Client: An arginine sits in a loop of my target, a cupin domain-containing protein from a Deltaproteobacteria bacterium, facing a tyrosine and a glutamate on my 92-residue helical minibinder.

The target is: MKFIRLYSGDDGQSHFEELERSEGSALFSKLESATAVVFKNDPAPHLVEWHPAPRRQYMITLSGSVDIRIADGTVKTFGPGDVLLAEDLTGQGHTAVAKNWVRAFVHLD

The starting binder is: LEETIRRIERVLAEMRDILFNEKDPKKAQSRLLRAISQLYQLMKKIKGMRKAEIAGVFLEDAAEKSNFEKAKEEFEILLKAVEEDVEAARRQ

This is the structural model for those sequences.
Amino acid sequence: MKFIRLYSGDDGQSHFEELERSEGSALFSKLESATAVVFKNDPAPHLVEWHPAPRRQYMITLSGSVDIRIADGTVKTFGPGDVLLAEDLTGQGHTAVAKNWVRAFVHLD
Amino acid sequence: LEETIRRIERVLAEMRDILFNEKDPKKAQSRLLRAISQLYQLMKKIKGMRKAEIAGVFLEDAAEKSNFEKAKEEFEILLKAVEEDVEAARRQ
Repeated sequence: MKFIRLYSGDDGQSHFEELERSEGSALFSKLESATAVVFKNDPAPHLVEWHPAPRRQYMITLSGSVDIRIADGTVKTFGPGDVLLAEDLTGQGHTAVAKNWVRAFVHLD
Repeated sequence: LEETIRRIERVLAEMRDILFNEKDPKKAQSRLLRAISQLYQLMKKIKGMRKAEIAGVFLEDAAEKSNFEKAKEEFEILLKAVEEDVEAARRQ
């Protein structure tokens, strides 16, 4: 299972950070407020061109997958059970390649 | 409040320009998604922009799929939602 943070660096580019999973981590057993949940289904594969995250949100893949690419060429694939905390709100952002991608977005703002 | 509203109006004008004048679909998608992100950042500074937030999600989905005919439809809904939410915000 991946639990990855995507954030904007001072260089105007998005970066990946593997989130802490140890017992007592701020990520688990933490009460968080959310404003909305959106379920999306992309039945056809497609590319979403460079964009920043529209808001702070969790993305949880339920089936299929998405490839998220950042400017340095790094690609991470999010399959079922993988979690992205998307908060690269500024800069060039990332691309996404959806592959029969069903997911939930949890809006945090 | 009024400065944030003016900035929202400028972003909406940019979205209209993209939808009707940008002929490269890849560039249109990227520019539109970025404008949508800018709009969300401005709207969160105004309490009660709920209708506009909902309309924005539909526009965002159309943009992600490069469905620009649908995006134009969702943009018109967004314009009305912003007008209603802004009017409500001014009364408070």

Consultant: Every structure and binding effect here is predicted by computation, with none measured at the bench. That arginine is target R55, and its partners are binder Y40 and E60. The binder's helix 2 follows the target loop from E49 to R55, while helix 3 crosses the strand carrying V38, K40 and D42.

Client: Each round swaps binder residues in the running best. What does S66G do?

Consultant: S66 lies in a binder loop and has no lasting contact with the target. The swap is predicted to be very harmful, and no reliable binding pose emerges. Contacts don't explain this, though glycine may make the loop too flexible.

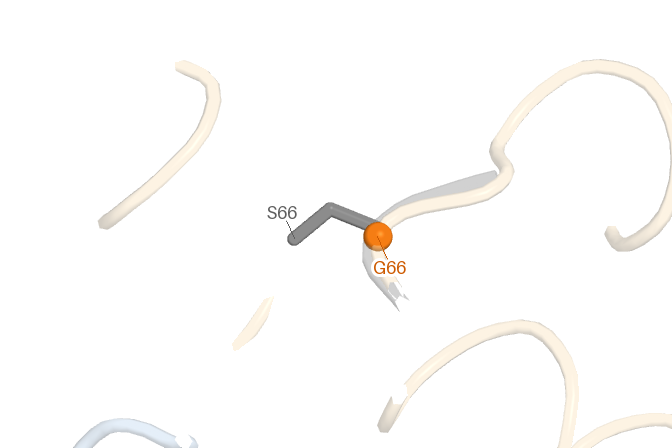
S66G is overlaid on the earlier pose, old side chain gray and new orange, with no target residue, otherwise blue, near enough to draw. Here and below, any dashes link polar atoms that lie close in one sampled model; some don't hold up in repeat predictions, and the text doesn't count them.

Client: What about Q41M/K44H, in helix 2?

Consultant: Binder Q41 hydrogen-bonds to the backbone of target P54, and K44 forms a salt bridge with target D109. Together the swaps are predicted to do severe harm, leaving the binder without a convincing placement. Methionine cannot donate that hydrogen bond, and histidine is shorter than lysine and usually neutral, so either could be responsible.

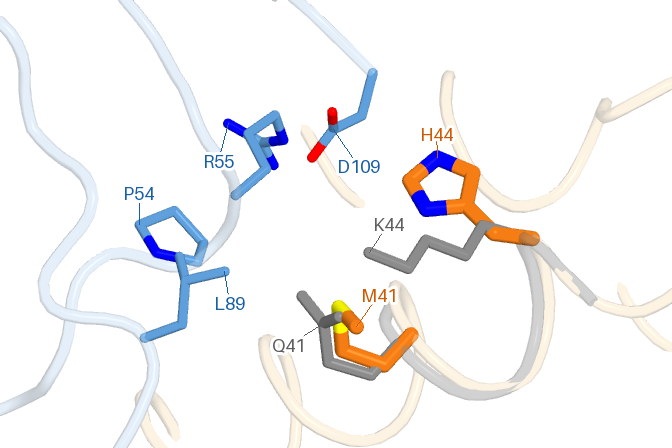
Q41M/K44H is laid onto the earlier pose beside target P54, R55, L89 and D109.

Client: And V57F, in helix 3?

Consultant: Binder V57 rests against target V38. This swap is predicted to be harmless but no real gain, so valine stays. The ring reaches target K40 as well as V38, and binder D61 gains a salt bridge to K40. Extra contacts alone evidently don't guarantee a better design.

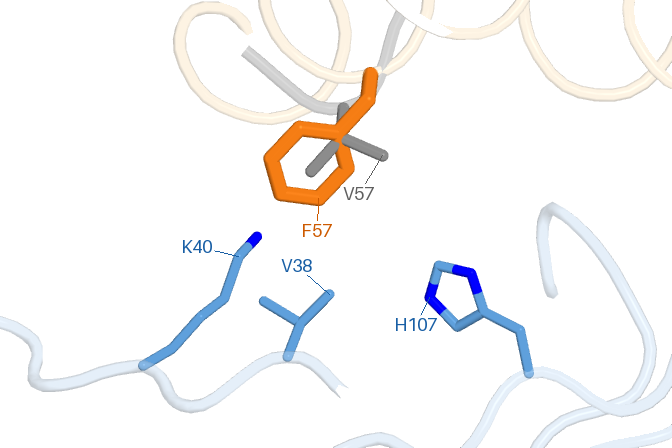
V57F is shown with target V38, K40 and H107.

Client: How does Q38K fare?

Consultant: Binder Q38, in helix 2, has no steady partner on the target. The prediction is strongly harmful, with no dependable pose. No lost contact accounts for it, although added positive charge near binder R34 might be unfavorable.

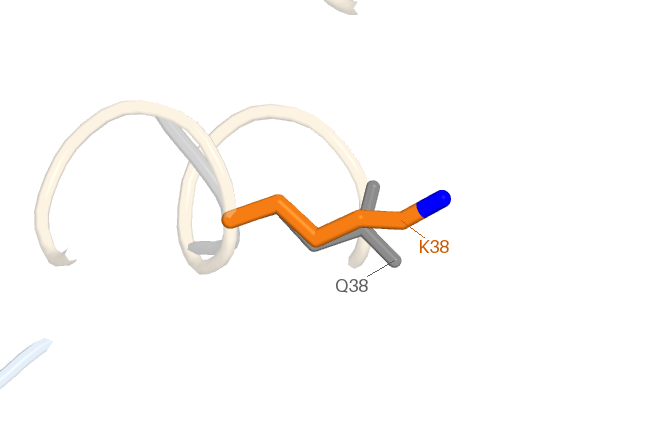
Q38K is superimposed on the earlier pose, with no target residue close enough to show.

Client: What happens with E53Y/A89L?

Consultant: Neither binder E53, in helix 3, nor A89, in helix 4, holds a target contact. The pair is predicted to be helpful and becomes the running best. Y53 lies against target R55 and H107 and hydrogen-bonds to both, while binder D61 picks up a salt bridge to target K40. L89 makes no steady contact. Tyrosine, with its flat ring and polar tip, is the likelier contributor, but this round doesn't separate the two.

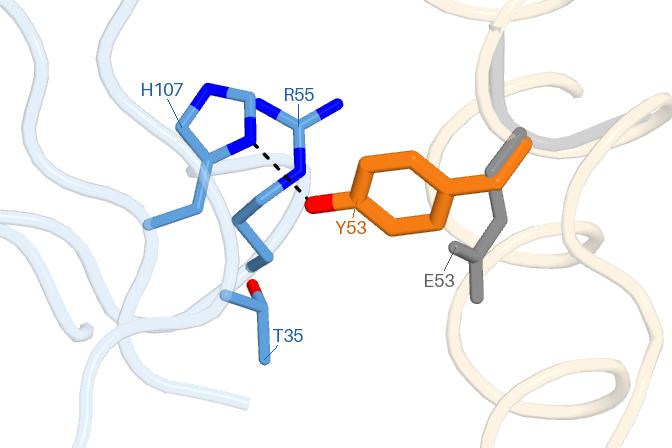
E53Y appears with target T35, R55 and H107.

Client: From that design, what about S30I/S37M?

Consultant: In helix 2, S30 hydrogen-bonds to the backbone of target W50, and S37 grazes target P52, A53 and P54. These swaps are predicted to be harmful and are dropped. I30 now leans on target E49, and M37 on P52 and P54, but the bond to W50 disappears, as does binder Q41's bond to P54. Greasy contact seems a poor trade for hydrogen bonds to this loop's backbone.

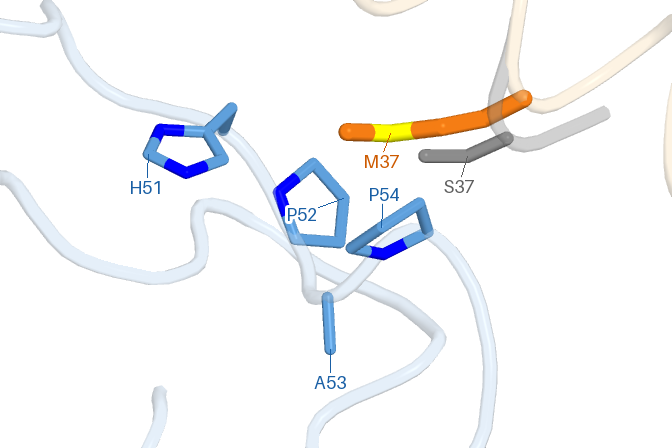
S37M is drawn with target H51, P52, A53 and P54.

Client: And K26A/E64D?

Consultant: Binder K26, in helix 2, touches target E49. E64, in helix 3, pairs with target K40 and touches V48. The change is predicted to be harmless, about level with the running best, and isn't kept. A26 still meets E49, and D64 retains the salt bridge while losing V48. Preserving the charge pair may be enough here.

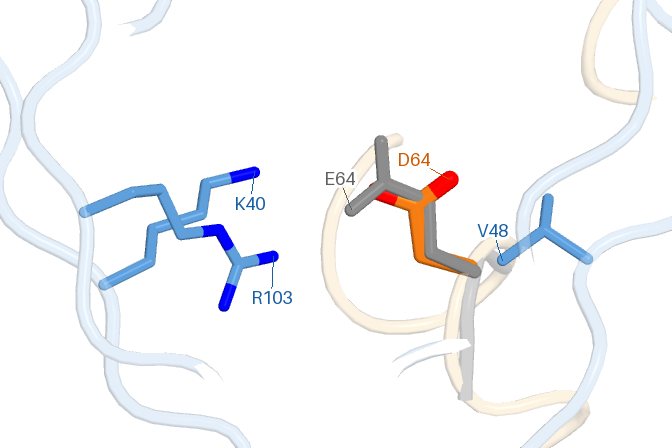
E64D is shown near target K40, V48 and R103.

Client: What does D61Q do?

Consultant: Binder D61, in helix 3, now forms a salt bridge with target K40. Replacing it is predicted to be very harmful, and the complex has no trustworthy pose. Glutamine is polar but uncharged, which suggests that the negative charge beside K40 matters.

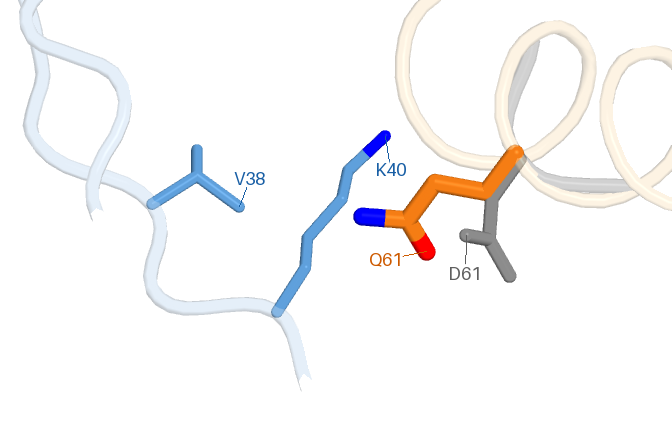
D61Q is overlaid on the earlier pose with target V38 and K40.

Client: How about K65R?

Consultant: Binder K65, in helix 3, only brushes target D42. Arginine is predicted to be helpful, and it joins E53Y/A89L in the running best. R65 makes a salt bridge with D42 and a hydrogen bond to the backbone of target N41. Its longer reach and forked tip probably let it serve both partners at once.

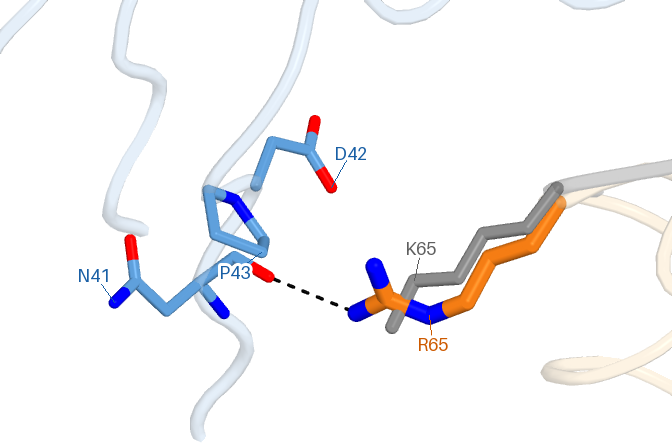
K65R appears beside target N41, D42 and P43.

Client: And A55E?

Consultant: Binder A55 sits in helix 3 without a stable target contact. A large harmful effect is predicted, with no credible docking arrangement. The interface offers no explanation, but a bigger, charged side chain could disturb how the binder's own helices fit together.

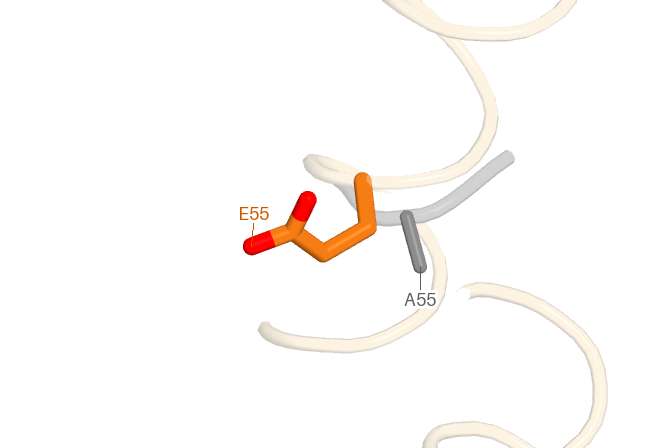
A55E is placed on the earlier pose, with no target residue within drawing distance.

Client: What comes of E2R/V57F?

Consultant: Binder E2, in helix 1, has no regular target partner, and V57 now just skims target V38, R55 and H107. The combination is predicted to be helpful, and both swaps carry forward. F57 presses against target V38 and K40, while R2 makes no steady contact. Binder S37 also gains a hydrogen bond to the backbone of target A53 and settles against P54. V57F alone made little difference earlier, so the gain could come from R2, or from the ring fitting better with Y53 and R65 present.

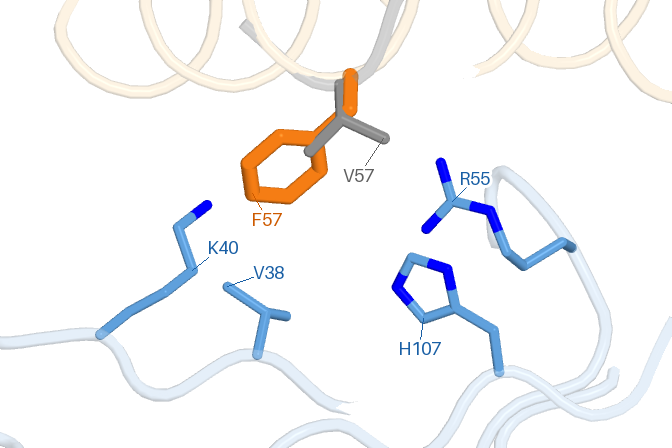
V57F is drawn with target V38, K40, R55 and H107.

Client: What about E60D?

Consultant: Binder E60, in helix 3, lies against target P54 and forms a salt bridge with R55. The swap is predicted to be severely harmful, yielding no reliable pose. Aspartate keeps the charge but is one carbon shorter, so reach probably matters here. The same shortening was tolerated at binder position 64, which shows how much a conservative swap depends on its setting.

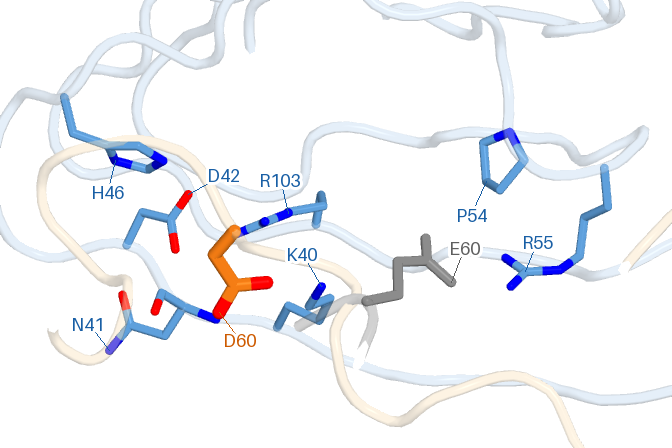
E60D is laid onto the earlier pose among target K40, N41, D42, H46, P54, R55 and R103.

Client: And R34Y/E64D?

Consultant: Binder R34, in helix 2, rests on target P52 and hydrogen-bonds to the backbone of G91, while E64 pairs with target K40. This round is predicted to be very harmful, and the binder's placement becomes uncertain. Since E64D was tolerated in an earlier pairing, suspicion falls on R34Y. A stiff ring may be unable to follow arginine's path to that backbone.

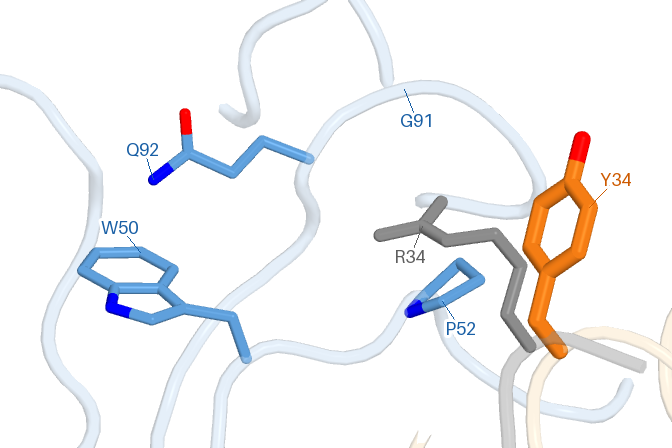
R34Y is superimposed on the earlier pose near target W50, P52, G91 and Q92.

Client: How does Q29T/Y53R turn out?

Consultant: Binder Q29, in helix 2, touches target V48 and bonds to the backbone of E49. Y53 engages target R55 and H107. The swaps are predicted to be highly harmful, with no convincing complex. Arginine would put positive charge beside R55, and threonine may be too short for the backbone bond. Either could explain it.

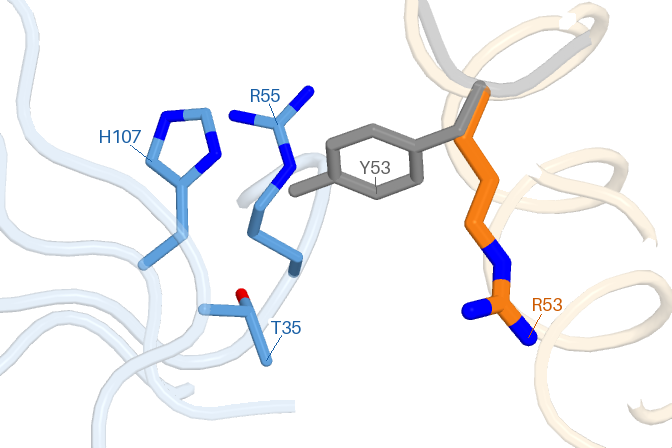
Y53R is overlaid on the earlier pose with target T35, R55 and H107.

Client: What about Q29I/Y40S?

Consultant: Binder Q29 has those same contacts, and Y40, also in helix 2, lies over target P54 and R55 and hydrogen-bonds to R55. Here too the prediction is very harmful, and no dependable pose results. Isoleucine's side chain cannot hydrogen-bond, and serine lacks tyrosine's broad surface, but their shares of the loss can't be separated.

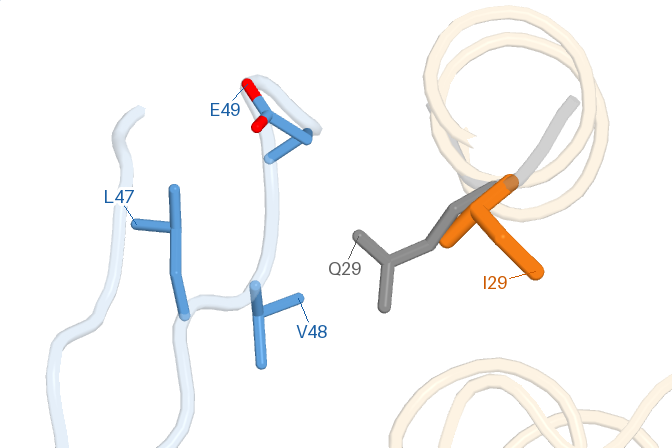
Q29I is set on the earlier pose beside target L47, V48 and E49.

Client: And R34K/E60I?

Consultant: Binder R34 contacts target P52 and G91, and E60 contacts target P54 and R55. Changing both is predicted to do great harm, leaving no well-defined pose. Isoleucine removes the charge facing R55, which fits the idea from E60D that this position needs an acid of sufficient length. Lysine may also replace arginine poorly.

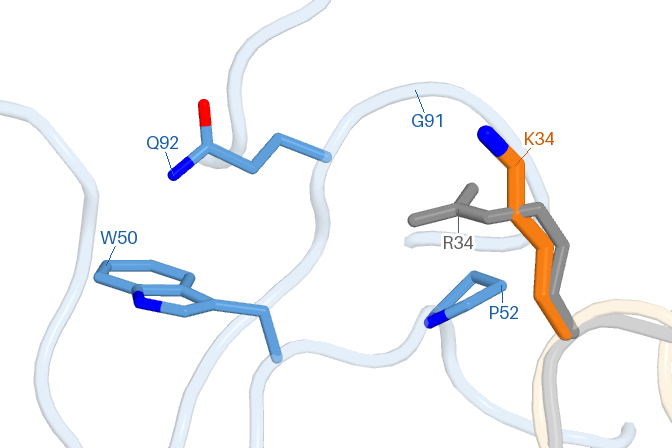
R34K is laid onto the earlier pose with target W50, P52, G91 and Q92.

Client: Which design is best overall?

Consultant: The one carrying E2R/E53Y/V57F/K65R/A89L. It is predicted to be far better than the start, with a confidently modelled interface.

Its sequence is: LRETIRRIERVLAEMRDILFNEKDPKKAQSRLLRAISQLYQLMKKIKGMRKAYIAGFFLEDAAERSNFEKAKEEFEILLKAVEEDVEALRRQ

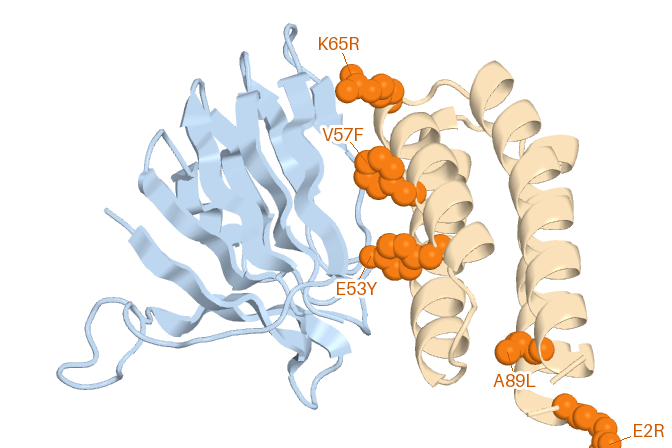
The whole final complex shows the target in pale blue and the binder in pale orange, with side chains that differ from the start as orange spheres.

Client: So what does this target want from a binder?

Consultant: The predictions favor surrounding target R55 with tyrosines at binder positions 40 and 53 and a full-length glutamate at 60. Along the target strand, they favor acids at binder 61 and 64 facing K40, and arginine at 65 facing N41 and D42. Phenylalanine at binder 57 fits against target V38 and K40, though its own benefit is unproven.

On helix 2, they favor polar side chains that bond to the target's backbone, namely binder Q29, S30, R34, S37 and Q41, along with L33 against target H51 and K44 paired with target D109. The evidence there comes from modelled contacts and paired swaps, so individual roles are less certain.

They disfavor trading those hydrogen bonds for hydrophobic bulk, shortening binder E60 or neutralizing D61. Positions outside the interface need care too, since glycine at binder 66, lysine at 38 and glutamate at 55 are each predicted to be very harmful.